# Side-chain replacements in a minibinder against receptor-type tyrosine-protein phosphatase beta

The starting design was an 80-residue helical minibinder, modelled with its first two helices against the strands and loops of a fibronectin type-III domain from human receptor-type tyrosine-protein phosphatase beta.

Target sequence: KIQNLHCRPQNSTAIACSWIPPDSDFDGYSIECRKMDTQEVEFSRKLEKEKSLLNIMMLVPHKRYLVSIKVQSAGMTSEVVEDSTITMIDRP

Starting binder sequence: SLPKMILREIMMIDRFIAKLKKQSASKRNRRKISELQKAKLDVITQVNEKMDKGDDEYLESFLQRMLNILKNALKKAKSS

In silico complex, binder last:
Amino acid sequence: KIQNLHCRPQNSTAIACSWIPPDSDFDGYSIECRKMDTQEVEFSRKLEKEKSLLNIMMLVPHKRYLVSIKVQSAGMTSEVVEDSTITMIDRP
Amino acid sequence: SLPKMILREIMMIDRFIAKLKKQSASKRNRRKISELQKAKLDVITQVNEKMDKGDDEYLESFLQRMLNILKNALKKAKSS
């Protein structure tokens, strides 16, 4: 699984997450972003194995989001690693 | 701007979903909520992929299509 997943607000409609890739061979990542208050998935994407940083945009201001990342290898997935953060308030 | 219009439509959809949840847990309302969430997921995911690639070919028409998906989904949910 990945290590040191850390998500932080980038602005009122975006968050940024970073992590350390696993030591083992793997194919890539499966990522979901879920709104915590409703548990509804707002974003779902796969990323290349070379990436260890993700920006997620088009989010609602001042809402807590849960980011879940799984490593994919040969059609199998790792344990989920999760972190949450709150988007900033909307400012003019 | 089109990105801000998309964000506004997402917020309108969220407000309508909250309204439906307050009204009842009917199968009809659950279906409407599911369809609205699917439309949001589709648009948010596609916009993020387009922007991450830095592909600005036909960006304006792409964003207009995304906005229309959201508007149509909300219009359908309100009319049924």
């Amino acid at each position: 699984k990945i290590q040191n997943l850390h998500c932080r607000p980038q602005n009122s409609t975006a968050i940024a997450c970073s992590w350390i890739p696993p030591d083992s061979d793997f194919d890539g990542y499966s990522i979901e972003c879920r709104k915590m208050d409703t548990q509804e998935v707002e974003f779902s994407r796969k990323l290349e194995k070379e990436k260890s940083l993700l920006n997620i945009m088009m989010l609602v201001p001042h809402k807590r989001y849960l980011v879940s990342i799984k490593v994919q290898s040969a059609g199998m997935t790792s344990e989920v690693v999760e972190d949450s953060t709150i988007t900033m308030i909307d400012r003019p | 701007s089109l990105p801000k219009m998309i964000l506004r439509e997402i917020m309108m959809i969220d407000r309508f979903i909250a309204k439906l949840k307050k009204q009842s847990a009917s199968k009809r309302n659950r279906r409407k909520i599911s369809e609205l969430q699917k439309a949001k997921l589709d648009v948010i995911t596609q916009v993020n992929e387009k922007m991450d690639k830095g592909d600005d070919e036909y960006l304006e028409s792409f964003l207009q299509r995304m906005l229309n998906i959201l508007k149509n989904a909300l219009k359908k949910a309100k009319s049924s």

On binder helix 1, L7 lay against target T13 and M58, and M11 against target V60 and P61. On helix 2, L41, I44, V47, N48 and M51 covered target V41, E42, F43, M57 and M58. Binder D14, K21, K40 and D52 formed salt bridges with target K35, E40, E42 and R45, respectively.

All structures and outcomes here came from computational prediction, not from experiment. Each mutant was made from, and compared with, the current lead, initially the starting design. Replacements always refer to the binder.

## 1. I10F+I44Y

I10F+I44Y was predicted to be strongly deleterious. Binder I44 had nestled against target E42, F43 and M58, while I10 only grazed target M58 and V60. The mutant could not be placed reliably and was discarded. Two aromatic rings may have been too bulky for the space between helices and target.

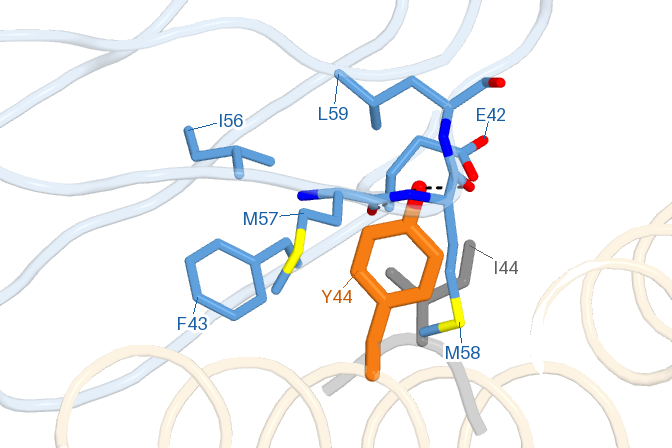
I44Y beside target E42, F43 and M58, with the old side chain in gray, the new one in orange and target residues in blue. The close-ups each come from a single predicted structure, whose polar contacts are dashed; the text follows the consensus of the predictions, so the two can differ.

## 2. I44K+E49Y

Predicted binding was greatly reduced by I44K+E49Y. In the current lead, I44 met target F43 and M58, and E49 rested against target R45. No dependable complex emerged. Plausibly, lysine brought a charge into a largely nonpolar site, while tyrosine removed an acid from beside the target arginine.

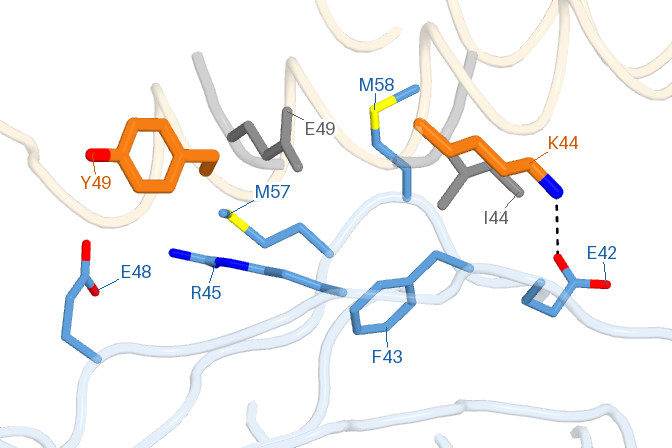
I44K+E49Y with target E42, F43, R45 and M58.

## 3. N48V+D52R

N48V+D52R was expected to reduce affinity sharply. Binder N48 had touched target F43 and hydrogen-bonded to the backbone of target M57, and D52 had paired with target R45. The mutant's binding mode was uncertain, but a valine side chain cannot make that hydrogen bond, and arginine would probably repel target R45.

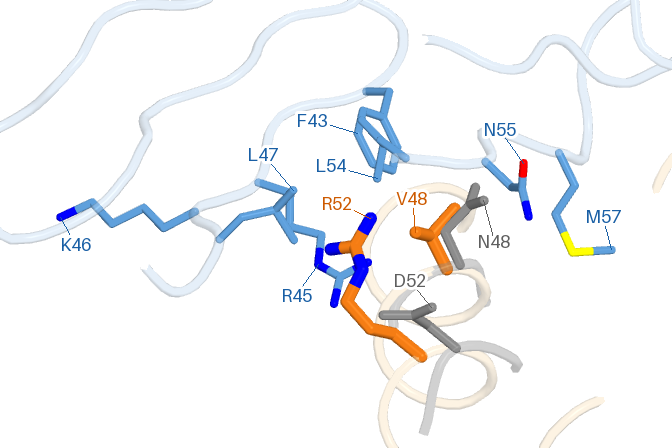
N48V+D52R superimposed on the earlier design's pose, near target F43, R45 and M57.

## 4. L7P+I44K

With L7P+I44K, predicted binding fell steeply, and the starting design remained the current lead. Both original side chains had contacted target M58, and no trustworthy arrangement was found without them. Proline could have distorted helix 1, adding to the likely cost of burying a lysine.

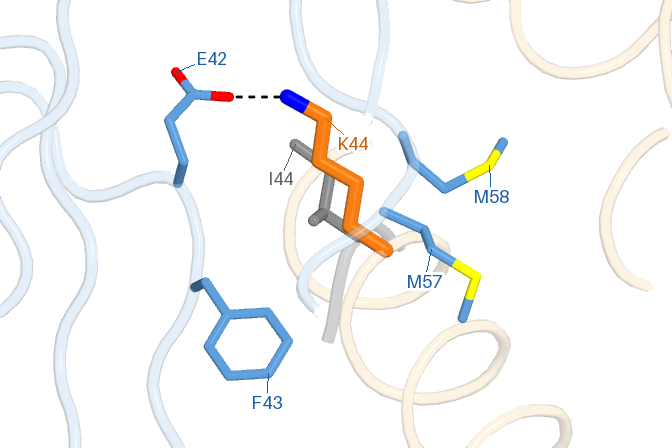
I44K among target E42, F43, M57 and M58.

## 5. L7V+T45N

L7V+T45N was predicted to be strongly beneficial, and both replacements were carried forward in the current lead. Binder V7 kept leucine's contacts with target T13 and M58, and N45, like threonine, hydrogen-bonded to the backbone of target S44. Binder E49 lost its contact with target R45. These similar contacts did not explain so large a gain, and neither replacement could be credited alone.

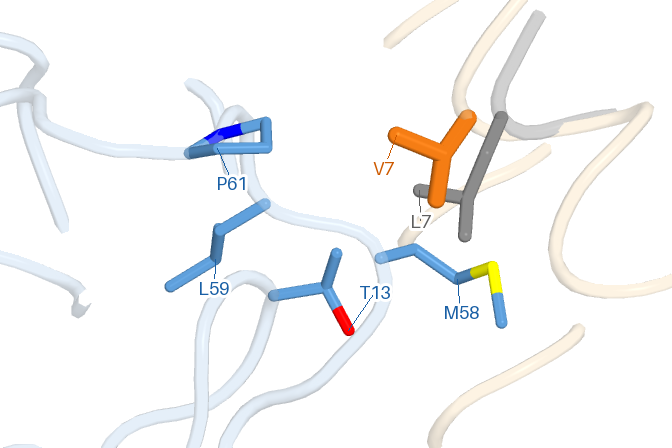
L7V next to target T13, M58, L59 and P61.

## 6. L41H+D52S

L41H+D52S reduced predicted binding and was not kept. Binder L41 had spanned target V41, E42 and F43, whereas histidine retained only E42. Binder S52 scarcely reached target R45, so the salt bridge disappeared, and Q37 stopped packing against target E40. Either the smaller nonpolar contact or the missing charge pair could have accounted for the decline.

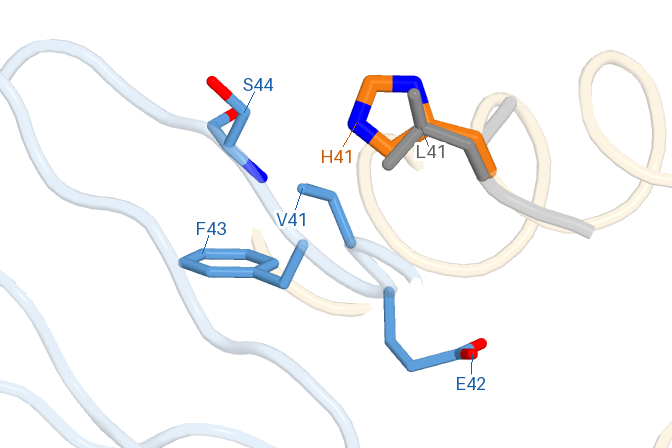
L41H facing target V41, E42, F43 and S44.

## 7. I69K+K78L

I69K+K78L was predicted to be neutral and was not adopted. Both positions lay on helix 3, without persistent target contact before or after. Elsewhere, target E40 gained a salt bridge with binder K40 but also came near the like-charged binder D14, with no evident net effect.

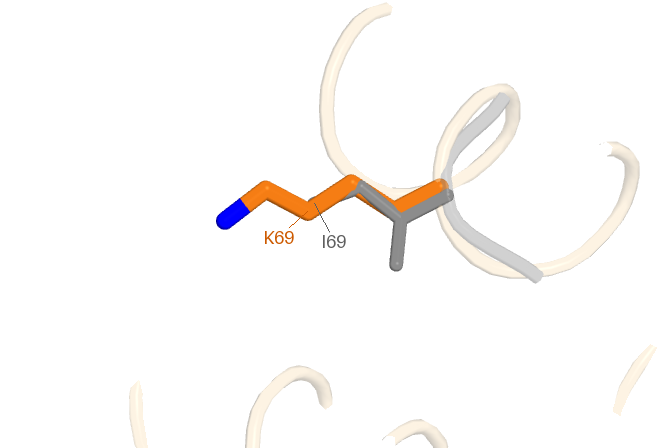
I69K, with no target residue near enough to be drawn.

## 8. I44T+N45D

A large reduction in affinity was expected for I44T+N45D. Threonine exchanged isoleucine's packing against target E42, F43 and M58 for a hydrogen bond to the E42 backbone. Binder D45 preserved the bond to the target S44 backbone, while D52 gained a salt bridge with target K51 and D14 approached target E40. Lost packing or a partly buried aspartate may have outweighed the new bonds.

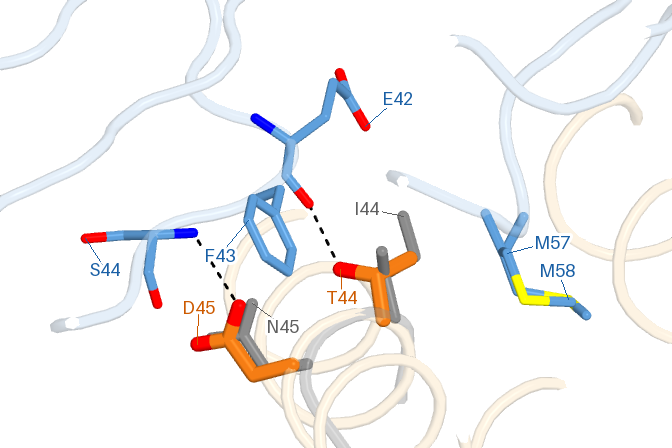
I44T+N45D alongside target E42, F43, S44 and M58.

## 9. P3M+V7L

P3M+V7L was predicted to be highly deleterious. Methionine settled against target M58, which proline had only brushed, and the restored leucine touched target T13 and M58 just as valine had. The contacts offered no clear explanation. Together with mutant 5, the result hinted that valine fitted position 7 better, although both comparisons included a second replacement.

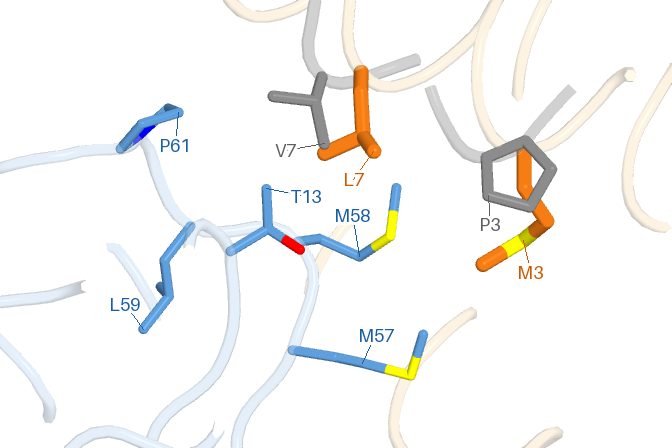
P3M+V7L near target T13, M57, M58 and P61.

## 10. Q37K+N45S

Predicted binding was reduced for Q37K+N45S. Lysine replaced glutamine's hydrogen bond to target E40 with a salt bridge. However, the shorter serine lost the bond to the target S44 backbone, and binder L41 slipped off target F43. The added charge pair apparently did not compensate for looser contact along this strand.

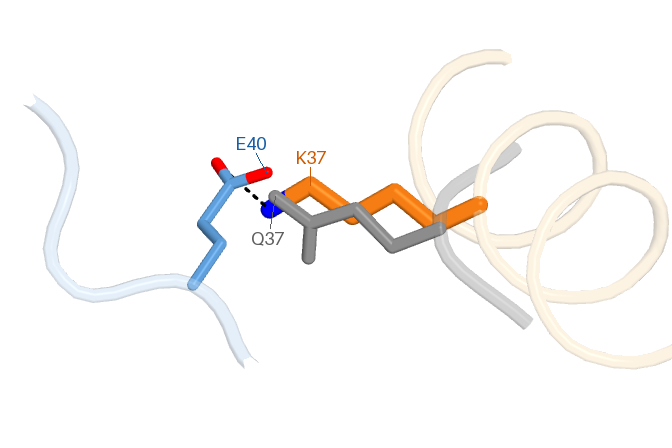
Q37K opposite target E40.

## 11. I44L+D52T

I44L+D52T was expected to lower affinity markedly. The current lead had I44 against target E42, F43 and M58 and D52 paired with target R45, while the mutant gave no reliable placement. Threonine removed the charge needed for that pair. Leucine, although similarly hydrophobic, branches farther from the backbone than isoleucine and may have fitted poorly.

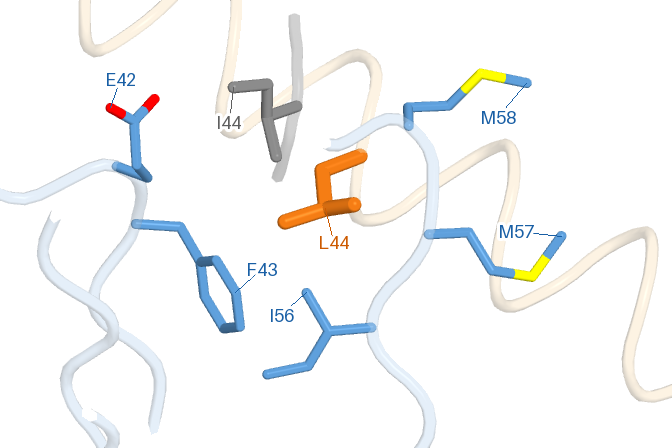
I44L with target E42, F43, M57 and M58.

## 12. N45Y+N48V

For N45Y+N48V, the prediction was strongly deleterious. The two asparagines had hydrogen-bonded to the target backbone at S44 and M57, with N48 also lying against target F43, I56 and M57. The mutant could not be positioned with confidence, perhaps because neither a bulky ring nor a nonpolar branch could reproduce those amide contacts.

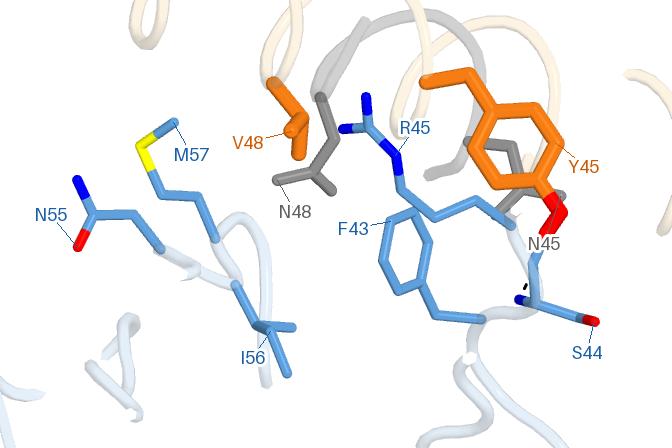
N45Y+N48V beside target F43, S44, I56 and M57.

## 13. Q23E+S26T

Q23E+S26T left predicted binding essentially unchanged, and the current lead was retained. Binder position 23 on helix 1 and position 26 in the following loop made no lasting target contact in either design, which probably explained their tolerance.

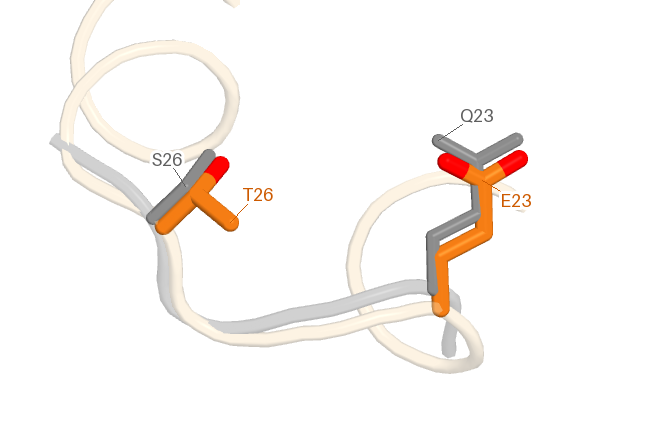
Q23E+S26T, with no target residue within drawing distance.

## 14. N45H+N48L

N45H+N48L greatly reduced predicted binding. It removed the amides that had bonded to the target backbone at S44 and M57, and no convincing complex resulted. Leucine resembles asparagine in size but has no side-chain hydrogen-bonding groups, suggesting that polarity mattered at position 48, though histidine may have shared the blame.

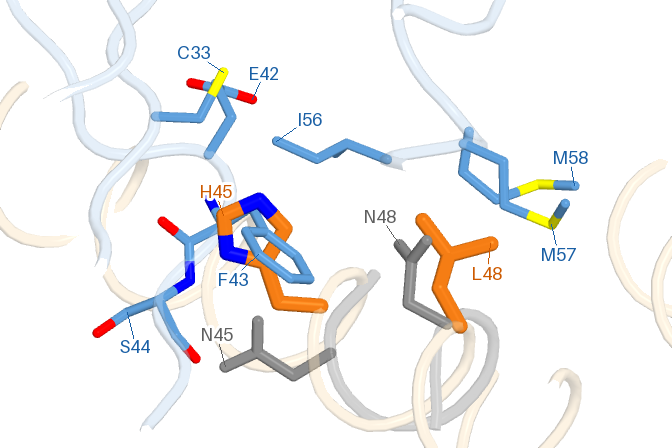
N45H+N48L overlaid on the earlier design's pose, with target F43, S44, I56 and M57.

## 15. K21E+I44L

K21E+I44L was predicted to be severely deleterious. Binder K21 had formed a salt bridge with target E40, which glutamate would tend to repel, and I44 had fitted against target F43 and M58. The mutant's position remained unresolved. A second loss involving I44L cast further suspicion on leucine, but each time a salt-bridging residue had also been replaced.

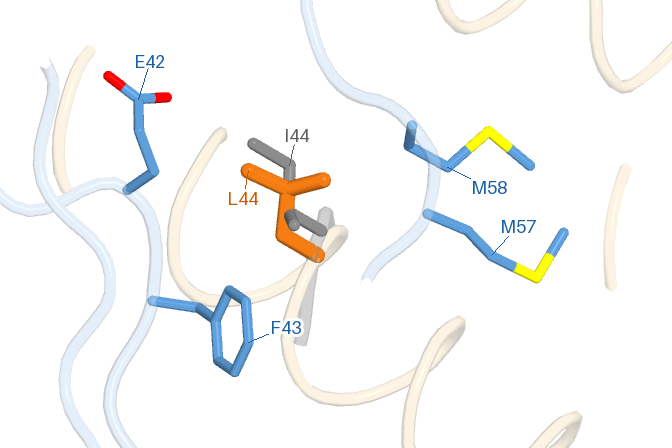
I44L near target E42, F43, M57 and M58.

## 16. I10K+I44T

I10K+I44T was expected to enhance affinity, and this mutant became the current lead. Where I10 had hardly engaged the target, lysine formed a salt bridge with target E42 and a hydrogen bond to the backbone of target M58. The smaller T44 kept only target F43 among isoleucine's partners. Binder P3 gained contact with target M58. Around target E40, binder K40 gained a salt bridge and D14 moved closer, while K21 lost its salt bridge and Q37 its hydrogen bond.

Since I44T had accompanied a large loss in mutant 8, its partner evidently mattered. Threonine may have left room for the lysine while preserving isoleucine's branching, but neither replacement was tested alone.

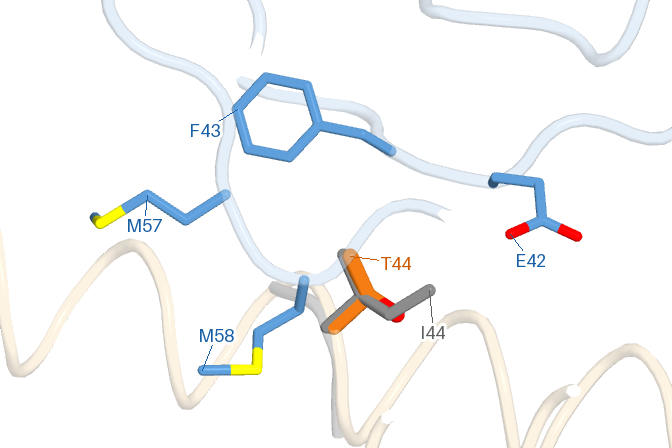
I44T among target E42, F43, M57 and M58.

## 17. T44N+N48F

Predicted binding dropped sharply with T44N+N48F, which was set aside. Binder position 44 left target F43 to hydrogen-bond with target E42. Binder F48 reached target F43, R45, L47 and L54 but lost the bond to the target M57 backbone. Binder E49 and D52 gained salt bridges, whereas K40 lost its pairing with target E42 and L41 its contact with target V41. The new contacts seemingly could not substitute for those displaced.

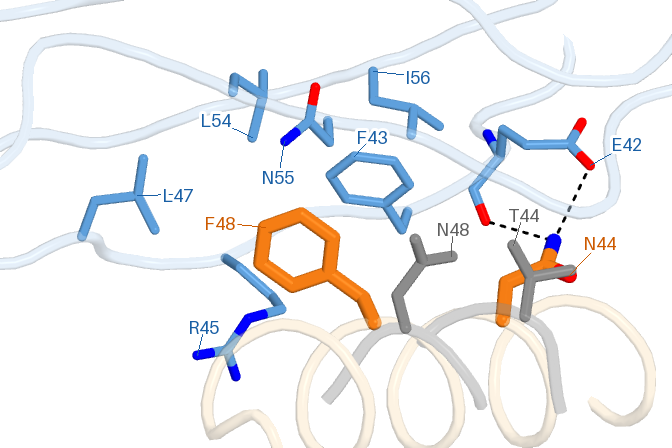
T44N+N48F with target E42, F43, R45, L47 and L54.

## 18. V7K+M51I

V7K+M51I was predicted to be strongly deleterious and was rejected. Lysine kept contact with target T13 and reached target P61 and D90, forming a salt bridge with the latter, but left target M58. Binder I51 retained target M57 yet also lost M58, as did binder P3. In addition, binder K10 lost its salt bridge with target E42, and M11 its contact with target V60. Uncovering target M58 was a plausible cause of the decline.

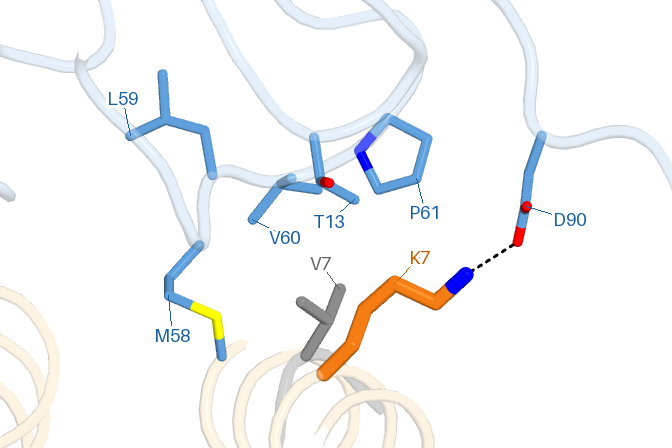
V7K beside target T13, M58, P61 and D90.

## The final design and the target's preferences

The best design was mutant 16, which carried L7V+I10K+I44T+T45N relative to the start and had greatly improved predicted binding, with a confidently modelled interface.

Final binder sequence: SLPKMIVREKMMIDRFIAKLKKQSASKRNRRKISELQKAKLDVTNQVNEKMDKGDDEYLESFLQRMLNILKNALKKAKSS

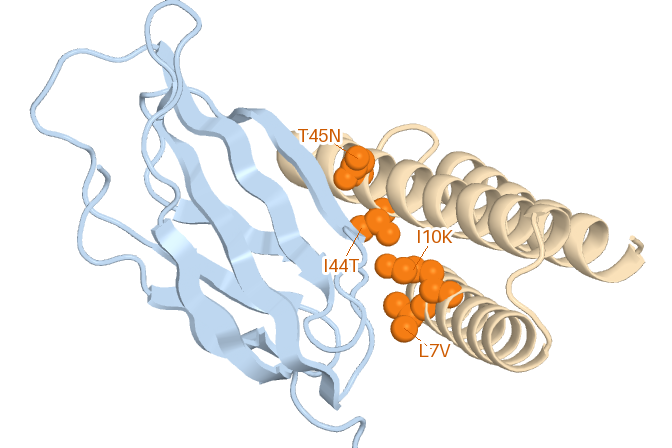
The whole final complex, with the target in pale blue, the binder in pale orange and side chains that differ from the start as orange spheres.

Because replacements came in pairs, preferences at single positions remained inferences. The predictions favored nonpolar cover for target M58 from binder P3, I6, V7, V47 and M51, with a compact valine at position 7. Binder M11 extended this cover to target V60, and L41 to target V41 and F43. At position 44, only the beta-branched isoleucine and threonine appeared in leading designs, the latter in the company of K10.

The favored polar contacts were asparagines at binder positions 45 and 48, bonded to the target backbone at S44 and M57, and a lysine at position 10 linking target E42 with the M58 backbone. Complementary charges surrounded them: binder D14 with target K35, K40 with target E40 and E42, and D52 with target R45.

The predictions disfavored mutants that replaced N48, removed the acid at position 52, withdrew cover from target M58, put proline in helix 1, or placed tyrosine, lysine, leucine or asparagine at position 44. Replacements away from the interface made little difference, and a new salt bridge was generally a poor exchange for the backbone hydrogen bonds or the shared nonpolar cover of target M58.